User: Which surface of the target does this antibody Fv cover? The target is molybdopterin-guanine dinucleotide biosynthesis protein A from Cyanobacteriota, possibly just one domain of it.

Target: MLKDIIEVTPLENYKLYLKFEDGQEGIVELNQIIEFTGVFEPLKNLDTFKQVKIHPEWGTIYWENGADLDPDVLYSIITNKPIPQYRQSAIFK

Starting binder: VH: QVQLVQSGAEVKKPGASVKVSCKASGYTFTGYVMHWVRQAPGQGLEWMGYIIIEIEKPKYHQNFKDRVTMTRDTSISTAYMELSRLRSDDTAVYYCARAAFYKFIIEAMDYWGQGTTVTVSS VL: DIVMSQSPSSLSASVGDRVTITCKSSQSLLYINLNENLLAWYQQKPGKSPKLLIYWASNLESGVPDRFSGSGSGTDFTLTISSLQPEDFATYYCQQNLRGVTFGQGTKLEIK

This is the structural model for those sequences.
Amino acid sequence: MLKDIIEVTPLENYKLYLKFEDGQEGIVELNQIIEFTGVFEPLKNLDTFKQVKIHPEWGTIYWENGADLDPDVLYSIITNKPIPQYRQSAIFK
Amino acid sequence: QVQLVQSGAEVKKPGASVKVSCKASGYTFTGYVMHWVRQAPGQGLEWMGYIIIEIEKPKYHQNFKDRVTMTRDTSISTAYMELSRLRSDDTAVYYCARAAFYKFIIEAMDYWGQGTTVTVSS
Amino acid sequence: DIVMSQSPSSLSASVGDRVTITCKSSQSLLYINLNENLLAWYQQKPGKSPKLLIYWASNLESGVPDRFSGSGSGTDFTLTISSLQPEDFATYYCQQNLRGVTFGQGTKLEIK
């Protein structure tokens, strides 16, 4: 079952602090999760990267240009749990 | 030269609070995590928690969660640990220790303060 | 908490000896997204702060002599000192940093 992200804070060097509704928390480096292409390309600009938000209905993180991240991938990284097989394509760059 | 310099020894009575400071120099203070670790006389090392310096975000070990507060002042590159409702078994040497971030993890503690002895006696 | 158990609790050795200290965790320390074991070793001399020797089970910290080495994976880890020097008599701690931080109880290495 997906867990809502309730806190996101951008840090230097493309890092995000995240807290989930179940109390799990941690730091992820965005540049280790995604390629900066397509909808993610503007996030190379750190001022744009820092504009990350939590979607009020879905409990996911996104940027105003439409980029978002799979919360199951983020949860796996923070909790050290395997992600579902169908979503592994983005994680090990 | 990386250096962590802690405040001096403290003697406290049960029920009091203590606030230990840890002044950092020789590196970018906000780029690291600060851990707090204590060691009772003749005992091993006990982790108390850390604070993410950049955003003043602490994570406490469950055993200390109700009594410990970790803060920092970036204008003077100083981290603080305050332990309240002191008991005699809080007598220990208290260390600050820094750690870097790497990708998805907080790394091991590469530099330690000299330690601050806190004695709690009635 | 992940429990860390060291063995032995103490040992006596002579200068030049090969010394092995073991550390066992109650859960695997493998961080799957990096394929690294989050296990560190520290040295502490009486009245001094701990000093980092090894991180990620086997990586030698800068400035640490190469007679120190770490090995192991999952739940079983070993610190080895290949030829003991006088300055190596100390207490040694393993530490996991996969979920919070836990230290082993320590191994005191004494001169014989």

Reply: The heavy chain lies across strands bearing Glu7, Leu11, Tyr17 and Ile27, and reaches the helical residues Gln32 and Ile77. The light chain meets Ile77 and the loop at Asn80. Both the structures and the binding outcomes are predictions from modeled complexes, not measurements.

Binder residues carry H: or L: for heavy or light chain, target residues have no prefix, and numbering is sequential along each chain. Each trial is compared with the parent, the best design so far.

User: H:Lys57 in CDR-H2 forms a salt bridge with Glu7 and rests against Tyr17. True or false: with H:Lys57Met, the binder no longer binds as well as the parent.

Reply: True, it is predicted to bind less well. No reliable pose emerges, but methionine is long and uncharged, so losing the salt bridge is a plausible cause.

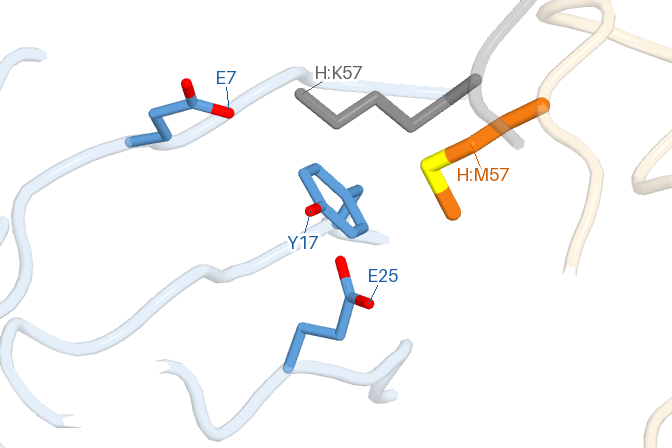
H:Lys57Met near Glu7 and Tyr17, with the old side chain gray, the new one orange and target residues blue. The close-ups each come from a single predicted structure, whose polar contacts are dashed; the text counts only contacts that most of the models share.

User: At that same position by Glu7, what's the effect of H:Lys57Arg?

Reply: Negative, by prediction. Its placement is uncertain, but positive charge alone seems insufficient. Arginine's broad tip may fit less easily beside Tyr17.

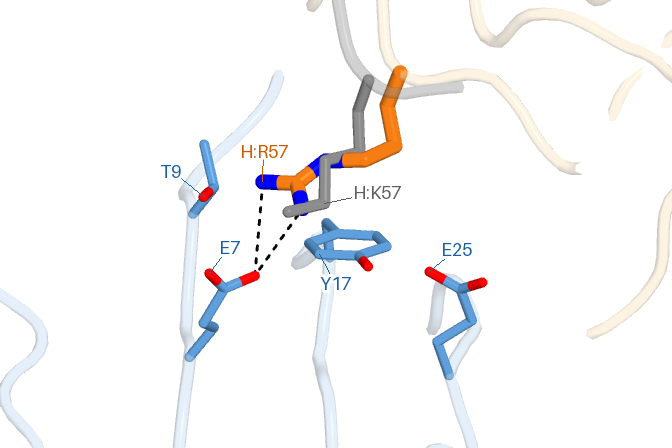
H:Lys57Arg beside Glu7, Thr9 and Tyr17.

User: H:Ile55 in CDR-H2 sits against Thr9, Leu11 and Tyr17. Should H:Ile55Tyr bind worse than the parent?

Reply: Yes, it is expected to bind worse. The new contacts are unresolved, though a large ring may crowd this patch of strand surface.

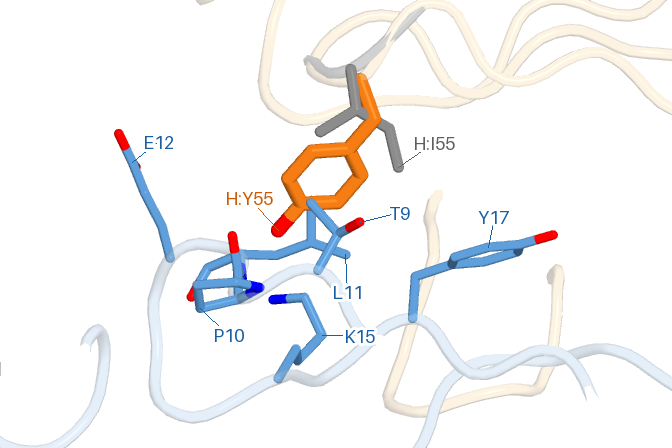
H:Ile55Tyr laid onto the parent's pose, near Thr9, Leu11 and Tyr17.

User: H:Lys103 in CDR-H3 contacts Gln32 and hydrogen-bonds through its backbone to Glu29. Estimate whether H:Lys103Trp improves, impairs or maintains binding.

Reply: It likely impairs binding, and the model gives no dependable pose. A rigid indole may be hard to accommodate where flexible lysine lies along Gln32.

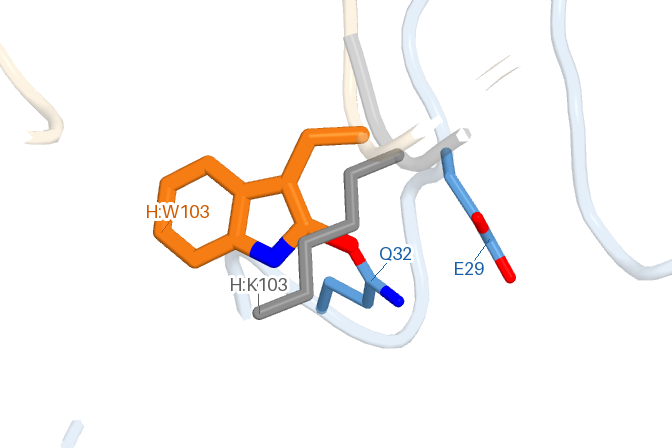
H:Lys103Trp beside Glu29 and Gln32.

User: If the parent acquires H:Lys57Asn, replacing the lysine that meets Glu7 and Tyr17, which direction does binding move?

Reply: Downward, the prediction says. The geometry is unclear, but short, neutral asparagine cannot form the salt bridge. With methionine and arginine also losing, both lysine's charge and its shape seem to matter.

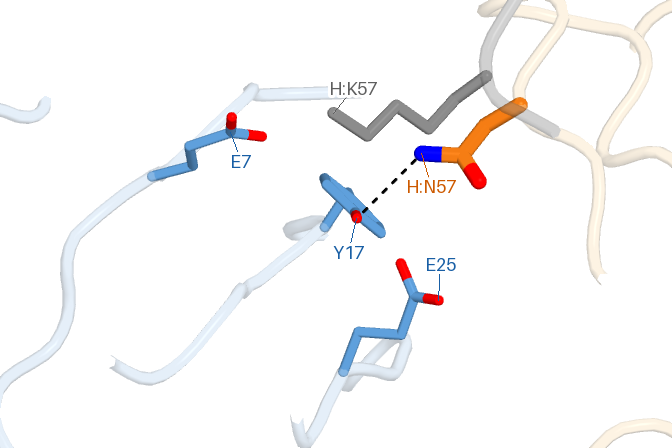
H:Lys57Asn near Glu7, Tyr17 and Glu25.

User: H:Ile55Val trims the side chain touching Thr9, Leu11 and Tyr17. Does this variant still hold on as well?

Reply: No, its predicted hold is weaker, with no settled pose. Valine may underfill a space that tyrosine overfills.

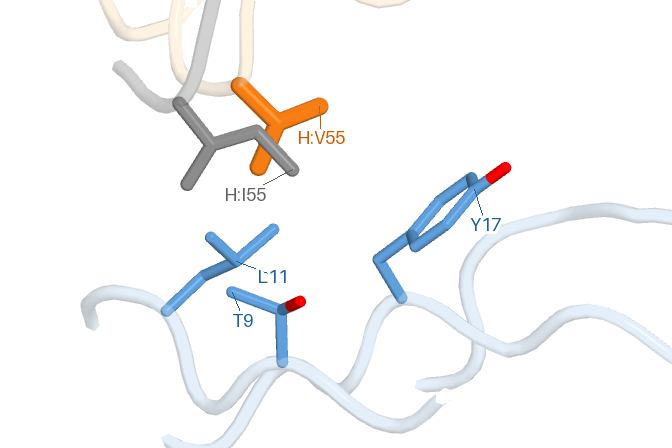
H:Ile55Val among Thr9, Leu11 and Tyr17.

User: H:Glu54 in CDR-H2 touches Leu11 and Glu12 and hydrogen-bonds to the Glu12 backbone, close to that residue's negative charge. True or false: H:Glu54Ile weakens binding.

Reply: True, modeled binding drops, and the variant cannot be placed reliably. Losing the hydrogen bond may cost more than removing the repulsion gains. The starting design remains the parent.

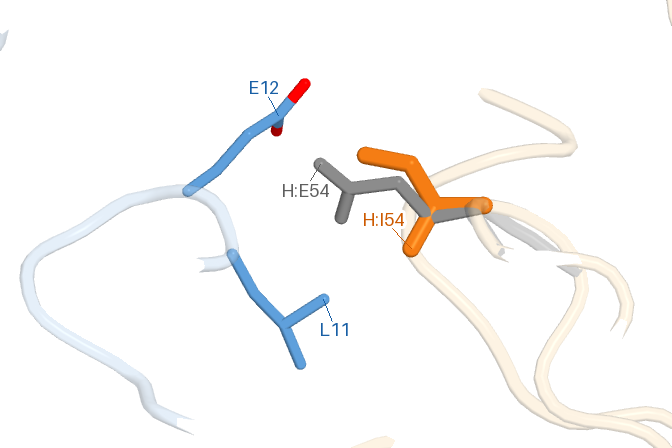
H:Glu54Ile beside Leu11 and Glu12.

User: L:Asn35 in CDR-L1 has no consistent contact with the target. What's the effect of L:Asn35Asp?

Reply: Positive, by prediction, so the mutation is carried forward. Aspartate makes no lasting contact either, leaving the gain unexplained by contacts.

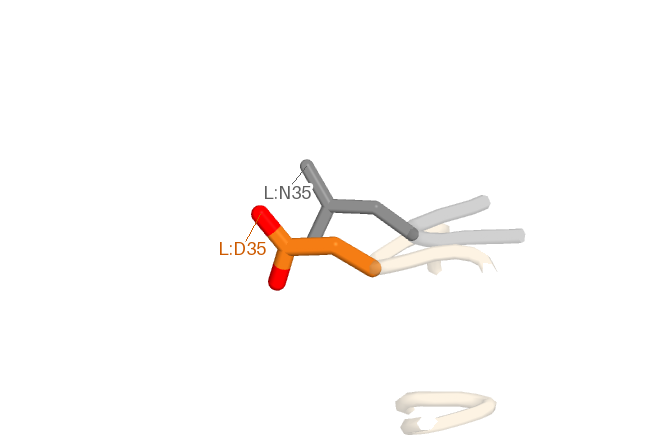
L:Asn35Asp, with no target residue close enough to draw.

User: The next trial pairs H:Lys103Glu with L:Asn59Thr. In this parent the lysine touches Gln32, while the CDR-L2 asparagine has no regular target partner. Should the pair bind worse?

Reply: Yes, it is predicted to be far worse, and lacks a trustworthy pose. Glutamate near Glu29 could be repelled, but neither mutation is tested alone.

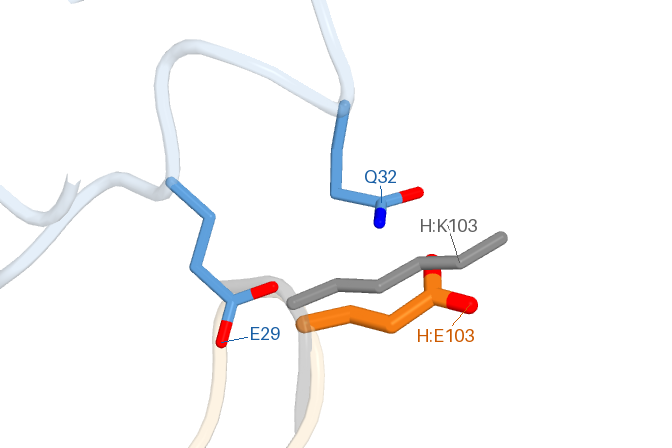
H:Lys103Glu near Glu29 and Gln32.

User: H:Phe104 in CDR-H3 lies against Gln32 and Ile77. L:Ile32 in CDR-L1 contacts Asn80, Lys81 and Pro82, and its backbone hydrogen-bonds to Asn80. Estimate whether H:Phe104Asp with L:Ile32Ser improves, impairs or maintains binding.

Reply: The pair is expected to impair it severely. The complex is too uncertain to read, but both mutations replace hydrophobic bulk with small polar groups, probably sacrificing packing. Their shares cannot be separated.

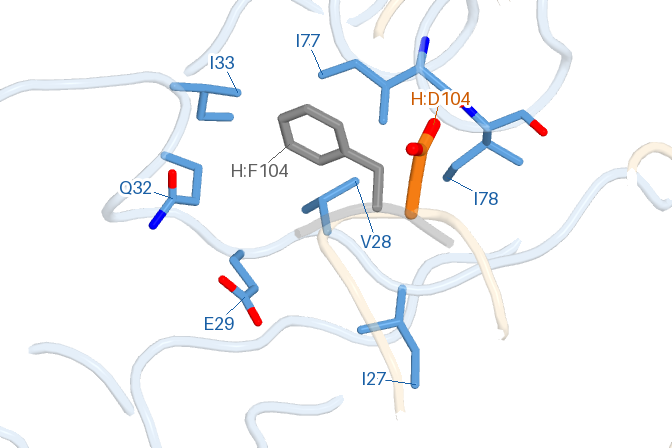
H:Phe104Asp laid onto the parent's pose, near Val28, Gln32 and Ile77.

User: H:Ile55 now touches Leu11 and Tyr17, and H:Phe104 still meets Gln32 and Ile77. If the parent acquires H:Ile55Val and H:Phe104Tyr, which way does binding move?

Reply: Sharply downward in the prediction, with no clear binding mode. Valine already loses on its own in the earlier parent. Tyrosine's hydroxyl may add a penalty in largely nonpolar surroundings, but this trial cannot establish that.

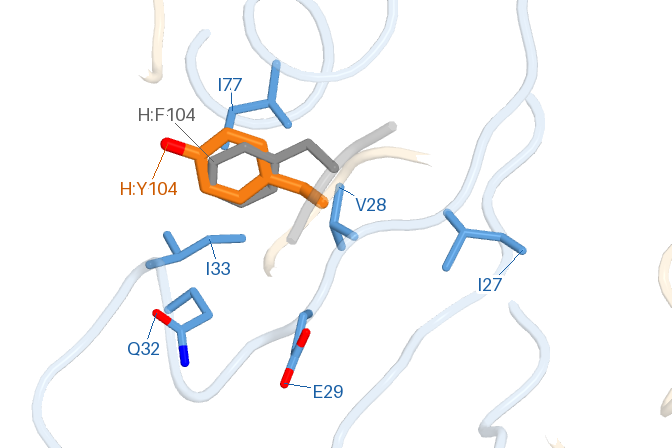
H:Phe104Tyr near Ile27, Val28, Gln32 and Ile77.

User: L:Tyr31 in CDR-L1 hydrogen-bonds to the Ile77 backbone and leans on Asn80. Does the L:Tyr31Asn variant still hold on as well?

Reply: Yes, and it is predicted to hold far better, becoming the new parent. Asparagine only grazes Asn80. Elsewhere, H:Glu54 gains a salt bridge with Lys15 and H:Lys103 a backbone-to-backbone hydrogen bond with Glu29, while H:Phe104 loses contact with Gln32. Removing the ring may let the whole Fv settle more favorably, outweighing the local losses.

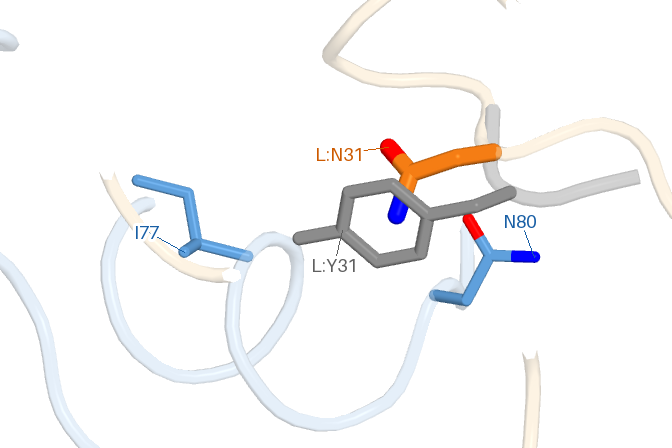
L:Tyr31Asn beside Ile77 and Asn80.

User: Neighboring L:Leu30 hydrogen-bonds to Asn80 through its backbone. True or false: with L:Leu30Asn, the binder no longer binds as well.

Reply: False; predicted binding is about the same. The hydrogen bond persists, presumably because it needs only the main chain. The parent keeps leucine.

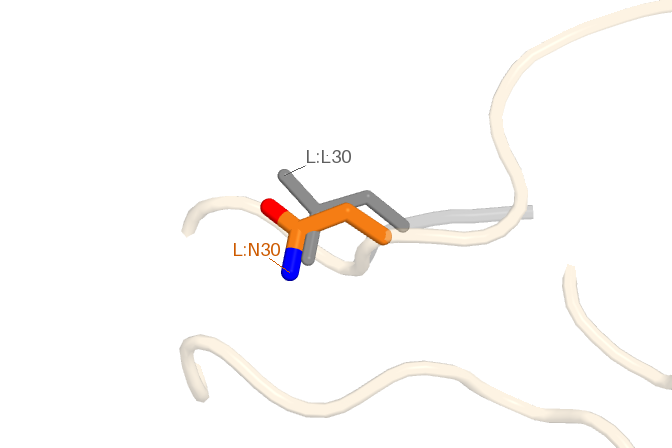
L:Leu30Asn, with no target residue near enough to show.

User: H:Phe101 in CDR-H3 contacts Lys15 and Ile27. L:Asn33 in CDR-L1 touches Ile77 and hydrogen-bonds to the side chain and backbone of Ser76. What's the effect of H:Phe101Ile with L:Asn33Tyr?

Reply: Positive, as computed, and both are carried forward. H:Ile101 keeps the same partners. L:Tyr33 spreads across Ser76, Ile77, Lys81, Ile83 and Phe92, hydrogen-bonding to the backbones of Lys81 and Ile83.

Relative to the parent, H:Ile52 gains contact with Tyr17 and H:Ile55 with Thr9. The salt bridge from H:Lys57 to Glu7 returns, while that from H:Glu54 to Lys15 goes. Tyrosine plausibly suits this mix of nonpolar side chains and exposed backbone, but the gain belongs to the pair.

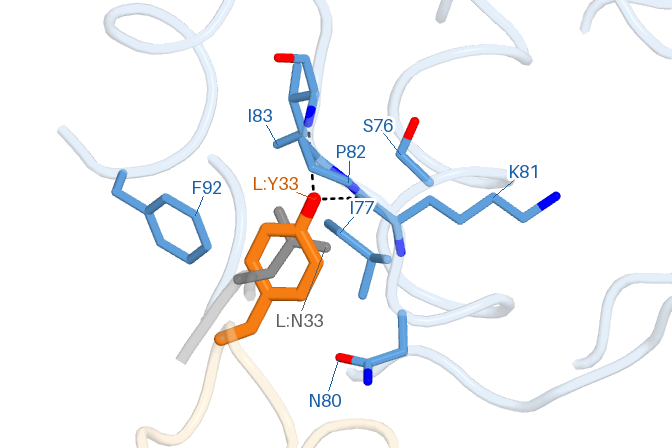
L:Asn33Tyr among Ser76, Ile77, Lys81, Ile83 and Phe92.

User: H:Ile101 rests on Lys15 and Ile27, while H:Lys103 touches Gln32 and pairs backbones with Glu29. Should H:Ile101Trp with H:Lys103His bind worse than the parent?

Reply: Yes, far worse by prediction, so neither is kept. Tryptophan retains Ile27 but loses Lys15, and histidine preserves lysine's contacts. L:Tyr33 gains a hydrogen bond to Ser76 but loses its packing against Lys81 and its bonds to the Lys81 and Ile83 backbones. The new rings may shift the Fv enough to disturb the light chain, though either mutation could be responsible.

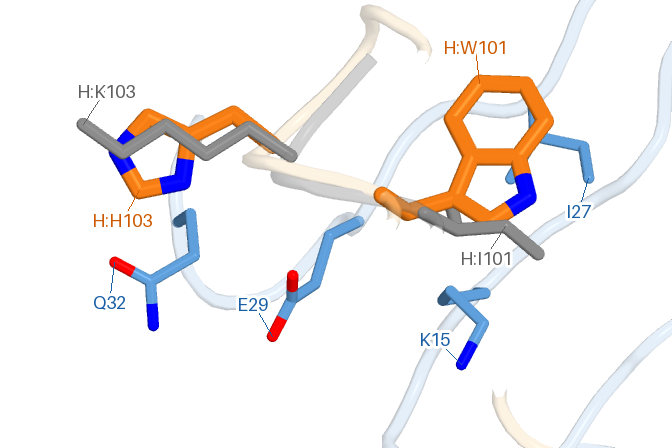
H:Ile101Trp and H:Lys103His near Lys15, Ile27, Glu29 and Gln32.

User: Which design is best overall?

Reply: The one carrying H:Phe101Ile, L:Tyr31Asn, L:Asn33Tyr and L:Asn35Asp. It is predicted to bind far better than the start, with a confidently modeled interface.

Final binder: VH: QVQLVQSGAEVKKPGASVKVSCKASGYTFTGYVMHWVRQAPGQGLEWMGYIIIEIEKPKYHQNFKDRVTMTRDTSISTAYMELSRLRSDDTAVYYCARAAIYKFIIEAMDYWGQGTTVTVSS VL: DIVMSQSPSSLSASVGDRVTITCKSSQSLLNIYLDENLLAWYQQKPGKSPKLLIYWASNLESGVPDRFSGSGSGTDFTLTISSLQPEDFATYYCQQNLRGVTFGQGTKLEIK

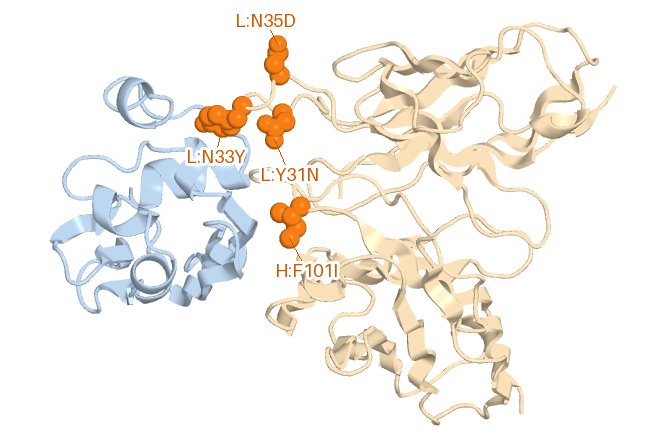
The final complex, with the target pale blue, the binder pale orange and side chains that differ from the start as orange spheres.

User: What does this target want from a binder?

Reply: On the strands, the predictions favor medium-sized hydrophobic side chains: H:Ile52, H:Ile55 and H:Ile101 together cover Leu11, Tyr17 and Ile27. Beside them, they favor H:Lys57 for pairing with Glu7 and H:Glu54 for bonding to the Glu12 backbone. In CDR-H3, they support keeping flexible H:Lys103 along Gln32 and nonpolar H:Phe104 against Val28 and Ile77.

In the light chain, the favored arrangement has small L:Asn31, hydrophobic L:Ile32 on the Asn80 loop, and L:Tyr33 reaching Ile83 and Phe92. L:Asp35 helps without steady contact, and L:Leu30 tolerates asparagine. The evidence for H:Ile101, H:Phe104, L:Ile32 and L:Tyr33 comes from paired mutations, and that for H:Ile52 from contacts alone.

The predictions argue against resizing H:Ile55, replacing H:Lys57 even with arginine, making H:Glu54 hydrophobic, adding bulky rings to CDR-H3, or trading hydrophobic contacts for small polar side chains.